Biochemist: The target is a bacterial transmembrane protein, possibly just one domain of it: MGQLNDVGEADGWRCWLCDEPVDPDMSPNDPRGASVDTRITKAKAKKKKQGKNSVPPERLAHKSCNTGKGGNDPVVPWPEHLIVVDPAPIIAATERLERKGGREAMARCPSQDDADSVAAWLIDRLSRLSPELKLRAEIASTGGQYLVSLHTA

The starting design is a 64-residue minibinder: MSRREEKRALIARARALLGELSPEQAADVSVWQFGPEPDMEAVSNAKLRRIVIYLERSRDAERQ

Predicted structure:
């Protein structure tokens, strides 16, 4: 079927949730094999007749990542090695940047080095999560803390 | 270690680390991490562990 291949090509054969490669040739029974994460049900598709906006796209996911999500809203996690507390939810912040542009405060860090790591990771990760979104990072020092923001270019 | 014992240890550690920062930095970080009406007992142990790591890094960065 062409749907899996079309979604895989659109997402560059990487899982949109864990950001790891998805092998299109893997056994269909393998938990690391490809699946389509269908983000809208038939019931929600009916409701879009009232709205003007498009249905969220299908995304490529490993079977295990897709089933682990279940019916919950999707989460792109922050890496454990980044030194942050209560950082912005990645998907929600990305969607706001896509919808209205501007700037989003993403995280506070305890040092310049920590902020540099966060900024680099955010730019790299979002280049795959939202390839058409052109972003730059800004780091501002306030009160002994380093605020990492993303801005539309 | 029980969950309550761990919370007491984490809170004690966080308070010690705040005491190692300059007063201005400690006040700013405390409001940001715990809010204007701080209640460390209300913070989950998972978040307290992250806050301790943050504070250790803040202390180390301030010494530089």

Structural biologist: Every structure and effect here comes from a computed prediction of the interface, with nothing measured in a lab.

Biochemist: Would you expect the binder mutations K47R and R50F together to destabilise the complex?

Structural biologist: Yes, it is likely to be greatly destabilised. In the starting binder's helix 3, K47 forms a salt bridge with target D86, while R50 grazes target L82, V84 and V85. Arginine keeps the charge at 47 and phenylalanine removes it at 50, but the variant cannot be placed reliably, and neither mutation can be blamed alone.

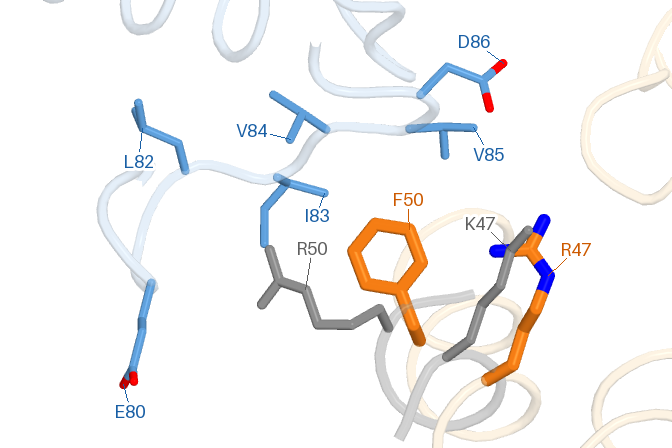
K47R and R50F near target E80 and L82 to D86, with old side chains gray, new ones orange and target residues blue. These views use one predicted model apiece and draw its polar contacts as dashes; the text follows the consensus of the predictions, so the two can differ.

Biochemist: Does the Q25K, K47Q variant bind less well than the baseline, our starting design?

Structural biologist: Yes, it is predicted to bind less well. Binder Q25, in helix 2, only brushes target G143 and G144. The new binding mode is uncertain, but glutamine at 47 has no charge to pair with target D86, which may contribute.

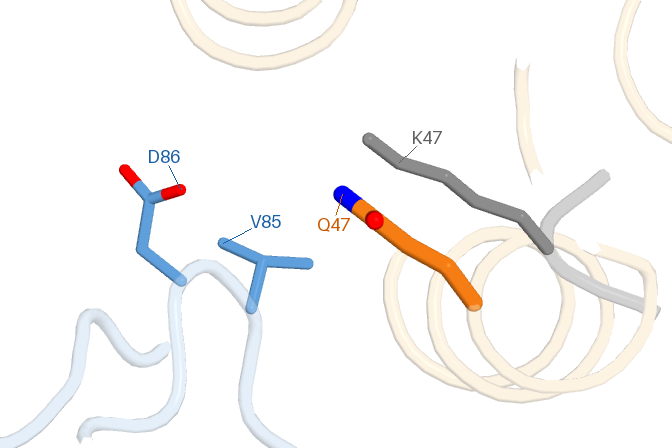
K47Q beside target V85 and D86.

Biochemist: Would you expect R57V to loosen the binder's hold?

Structural biologist: Yes, the modelled hold loosens sharply. R57, in binder helix 3, lies against target P110 and D114 and forms a salt bridge with the latter. No dependable arrangement emerges with valine, which is presumably too short, as well as uncharged, to take over.

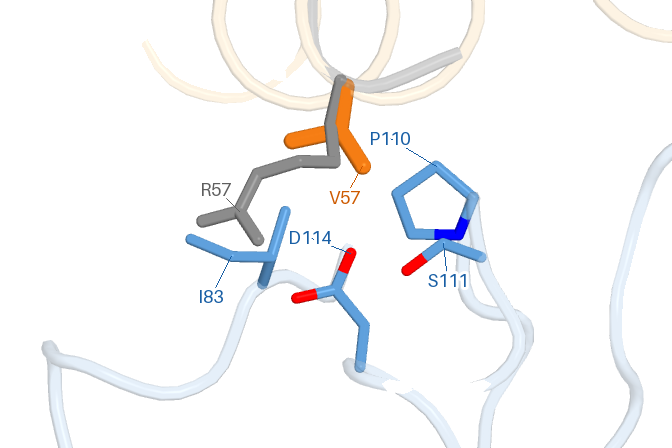
R57V laid onto the baseline pose, near target I83, P110 and D114.

Biochemist: Does the R57F variant outperform the baseline at binding?

Structural biologist: No, it is predicted to underperform badly, again without a clear placement. Phenylalanine offers more packing surface than valine but still cannot pair with target D114, suggesting that bulk is no substitute for the charge.

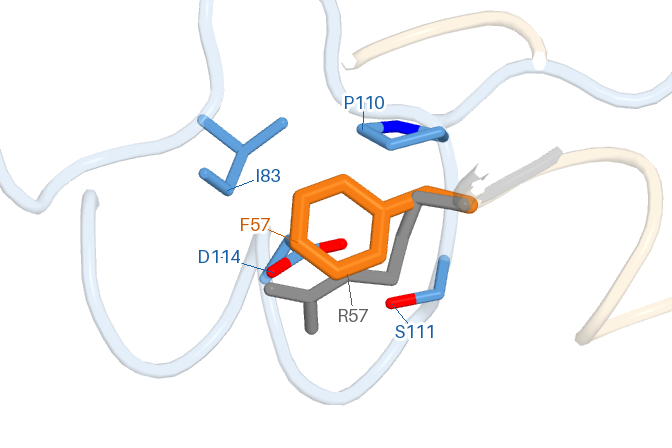
R57F laid onto the baseline pose, near target I83, P110 and D114.

Biochemist: Does K47A hurt binding?

Structural biologist: Yes, it hurts predicted binding and leaves the pose unresolved. Alanine removes the amino group that meets target D86. As the only mutation, it suggests that this salt bridge is useful, though the penalty is smaller than for replacing binder R57.

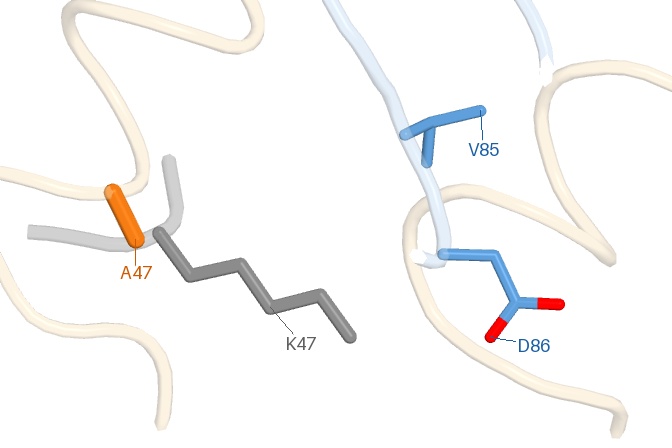
K47A beside target V85 and D86.

Biochemist: Does the Q33V variant bind more tightly than the baseline?

Structural biologist: Yes, it is predicted to bind more tightly, and it becomes the baseline. In binder helix 2, both glutamine and valine rest against target V85, but a small nonpolar side chain may suit that nonpolar partner better. Neighbouring binder W32 also gains contact with target L147 and a hydrogen bond from its own backbone to target R108, so the benefit could be partly indirect.

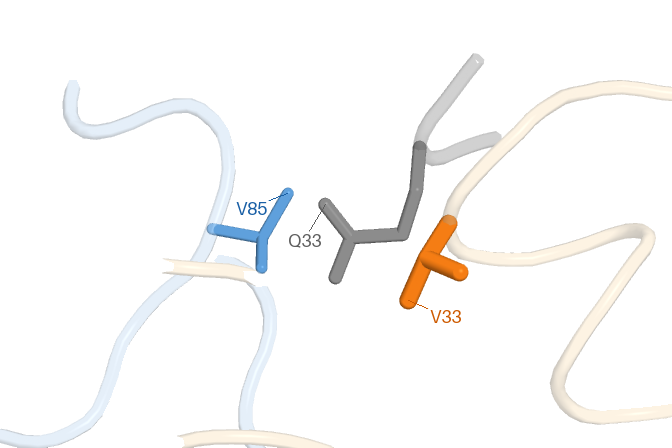
Q33V beside target V85.

Biochemist: With V33 carried forward, would you expect Q25L plus W32Y to destabilise the complex?

Structural biologist: No, it is likely to be strongly stabilised, and both mutations join the baseline. In helix 2, binder Q25 hardly reaches target Q145, whereas L25 settles against target G144, where the lack of a side chain may leave it room. Binder W32 contacts target R108, Q145 and L147. Of these contacts, Y32 keeps only the packing against R108, but it adds a hydrogen bond to the target's V85 backbone.

Elsewhere, binder R50 gains a hydrogen bond to the target's E80 backbone, binder I51 meets target V85, and binder Y54 trades packing against target Q145 for R108. The fit seems to adjust across both helices, and the two mutations' shares cannot be separated.

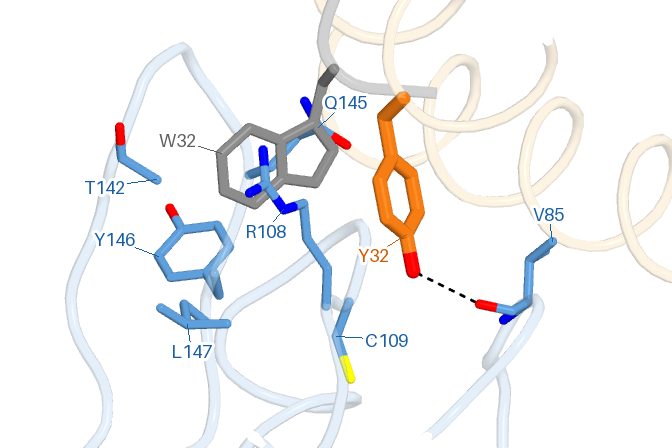
W32Y among target V85, R108, Q145 and L147.

Biochemist: Does the Y32V variant bind less well than this new baseline?

Structural biologist: Yes, computed binding is weaker. Valine touches target Q145, giving up tyrosine's hydrogen bond to the V85 backbone and its contact with R108. The binder's K47 salt bridge and the packing by V29 and I51 also disappear. Tyrosine's reach and hydroxyl may help seat the wider interface.

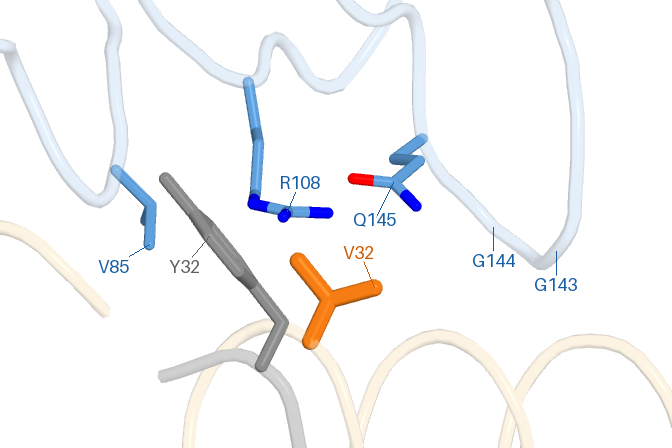
Y32V near target V85, R108 and Q145.

Biochemist: Would you expect R50K with R57M to loosen the hold?

Structural biologist: Yes, the predicted hold is far looser, with no trustworthy pose. Baseline R50 hydrogen-bonds to the target backbone at E80 and L82, which lysine's single amino group may bridge less easily. Methionine at 57 could offer packing against target I83 and P110, but no charge for D114. Given the earlier replacements at 57, that alone might account for the drop.

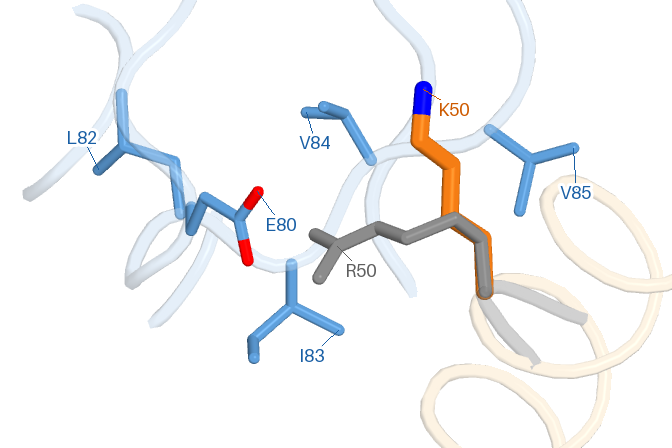
R50K laid onto the baseline pose, near target E80 and L82.

Biochemist: Does the Y54L variant outperform the baseline?

Structural biologist: No, it falls far short in the predictions and cannot be positioned with confidence. Y54, in binder helix 3, nestles among target V85, R108, C109 and P110, hydrogen-bonding to the C109 backbone and to Q145. Leucine is hydrophobic but lacks the ring and hydroxyl that this site seems to favor.

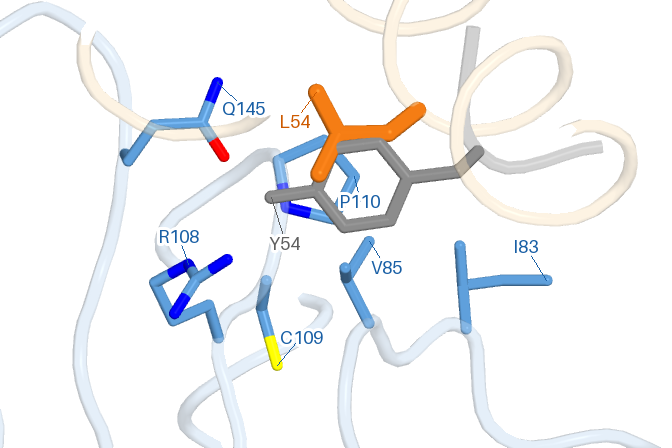
Y54L among target V85, R108, C109, P110 and Q145.

Biochemist: Does V33F with S58A hurt binding?

Structural biologist: Yes, it is expected to hurt. F33 makes fuller contact with target V85 than V33, which only skims it in this baseline. Position 58, in binder helix 3, scarcely meets target P110 either way. However, binder Y32 and R50 lose their hydrogen bonds to the target backbone at V85 and E80, respectively. The larger ring may shift the binder, though S58A cannot be ruled out.

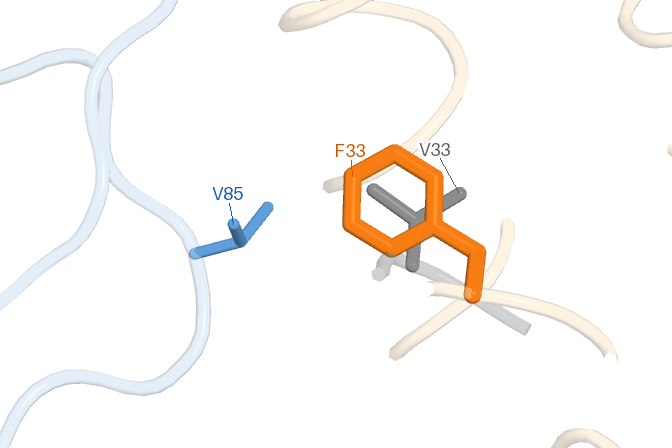
V33F beside target V85.

Biochemist: Does the L25D, V29R variant bind more tightly than the baseline?

Structural biologist: No, modelled binding is much weaker. D25 loses leucine's contact with target G144 and finds no stable partner, while R29, also in helix 2, still lies against target Q145. Binder Y32 loses its hydrogen bond to target V85 and bonds to R108 and Y146 instead, and binder I51 and Y54 lose some packing. Charges may suit this patch poorly, though either mutation could be responsible.

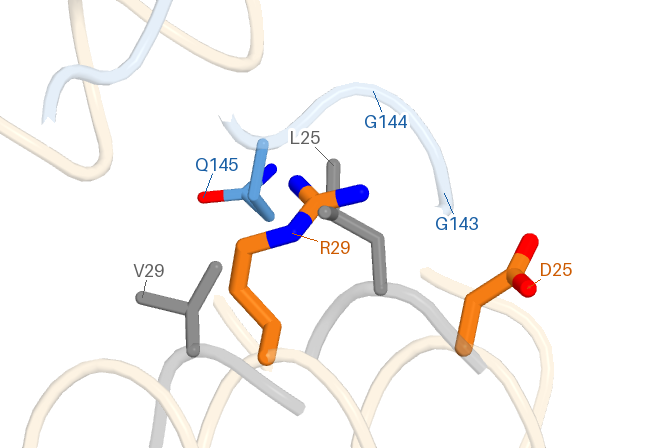
L25D and V29R near target G143, G144 and Q145.

Biochemist: Would you expect V29L plus Y32W to destabilise the complex?

Structural biologist: Yes, it is likely to be much less stable. L29 retains valine's contact with target Q145. W32 leans on target R108 and Q145 but lacks tyrosine's hydrogen bond to the V85 backbone, and binder I51 leaves V85. This fits a preference for tyrosine at 32, without excluding a cost from leucine.

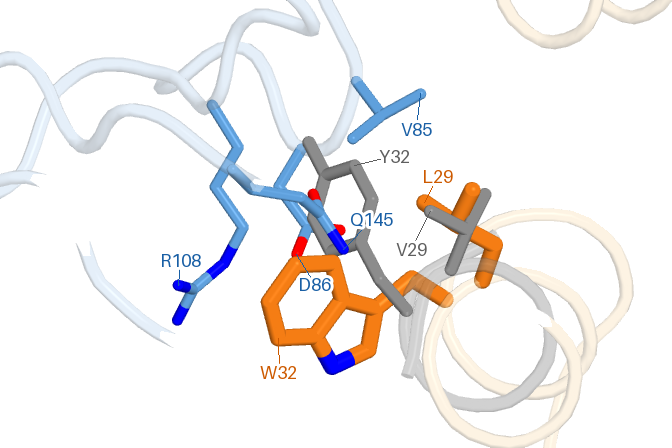
V29L and Y32W near target V85, R108 and Q145.

Biochemist: Does the Y32Q, R57Y variant bind less well than the baseline?

Structural biologist: Yes, far less well by prediction, and its placement is unclear. Glutamine removes the ring that rests on target R108, while tyrosine at 57 cannot form the salt bridge with target D114. Both positions are sensitive to single mutations, so both losses plausibly matter.

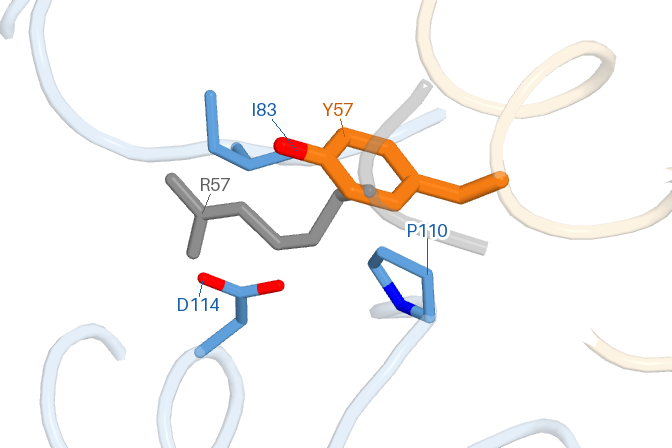
R57Y near target I83, P110 and D114.

Biochemist: Would you expect V29I with Y54W to loosen the hold?

Structural biologist: Yes, the computed hold loosens greatly. I29 touches target Q145, as valine does. W54 keeps tyrosine's packing partners and adds target V84 and Q145, yet loses the hydrogen bonds to C109 and Q145. That loss is a plausible cause, though this pair does not isolate it.

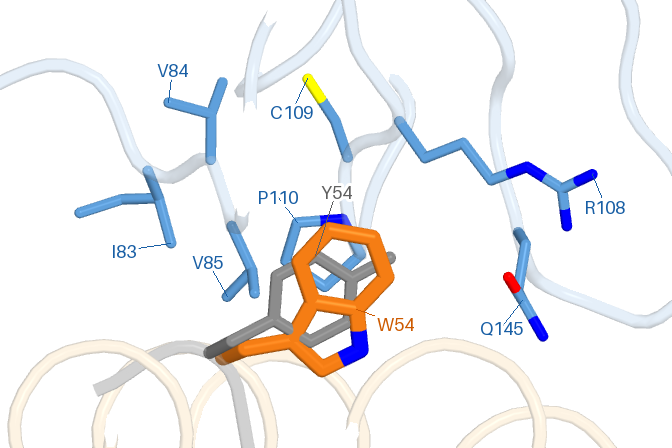
Y54W among target V84, V85, R108, C109, P110 and Q145.

Biochemist: Does Y54W alone outperform the baseline?

Structural biologist: No, it is predicted to underperform by a wide margin, so the drop does not require V29I. Tryptophan again occupies the site without tyrosine's hydrogen bonds. Binder Y32 also loses its bond to target V85, and binder K47 its salt bridge, suggesting that the larger ring disturbs the surrounding fit.

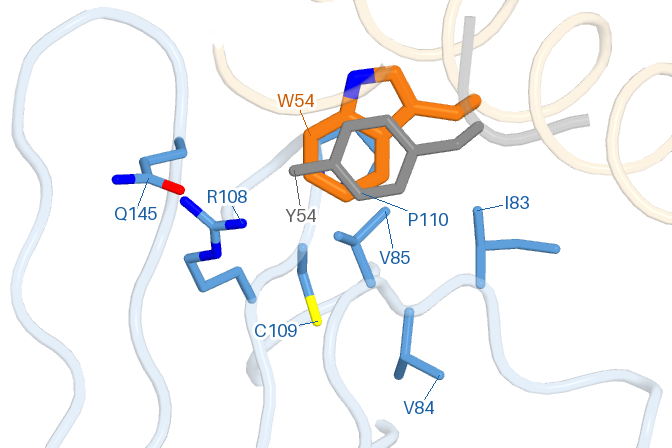
Y54W among target V85, R108, C109, P110 and Q145.

Biochemist: Which design comes out best overall?

Structural biologist: The one carrying Q25L, W32Y and Q33V, predicted to bind far better than the start, with a confidently modelled interface: MSRREEKRALIARARALLGELSPELAADVSVYVFGPEPDMEAVSNAKLRRIVIYLERSRDAERQ

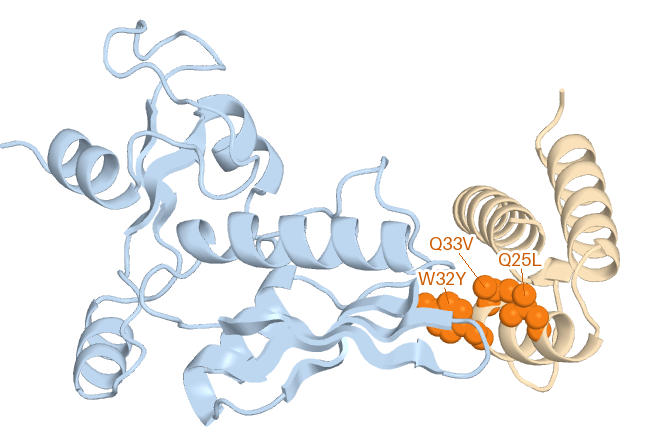
The whole final complex, with the target pale blue, the binder pale orange and the Q25L, W32Y and Q33V side chains as orange spheres.

Biochemist: What does this target want from a binder?

Structural biologist: The predictions favor tyrosines at binder positions 32 and 54, combining ring packing with hydrogen bonds to the target backbone at V85 and C109, respectively. They also favor positive charges facing the target's aspartates: K47 for D86 and, especially, R57 for D114. Binder R50 bonds to the target backbone at E80 and L82, although no variant isolates its value.

Around these, modest nonpolar side chains appear to fit: binder L25 by target G144, V29 by Q145, V33 and I51 by V85, and I53 by I83. The predictions argue against neutral residues at 47 or 57, valine at 32, and leucine or tryptophan at 54. From paired mutations only, they also discourage charges at 25 and 29, tryptophan at 32 and a large ring at 33. Extra packing here does not appear to repay the loss of a well-placed hydrogen bond.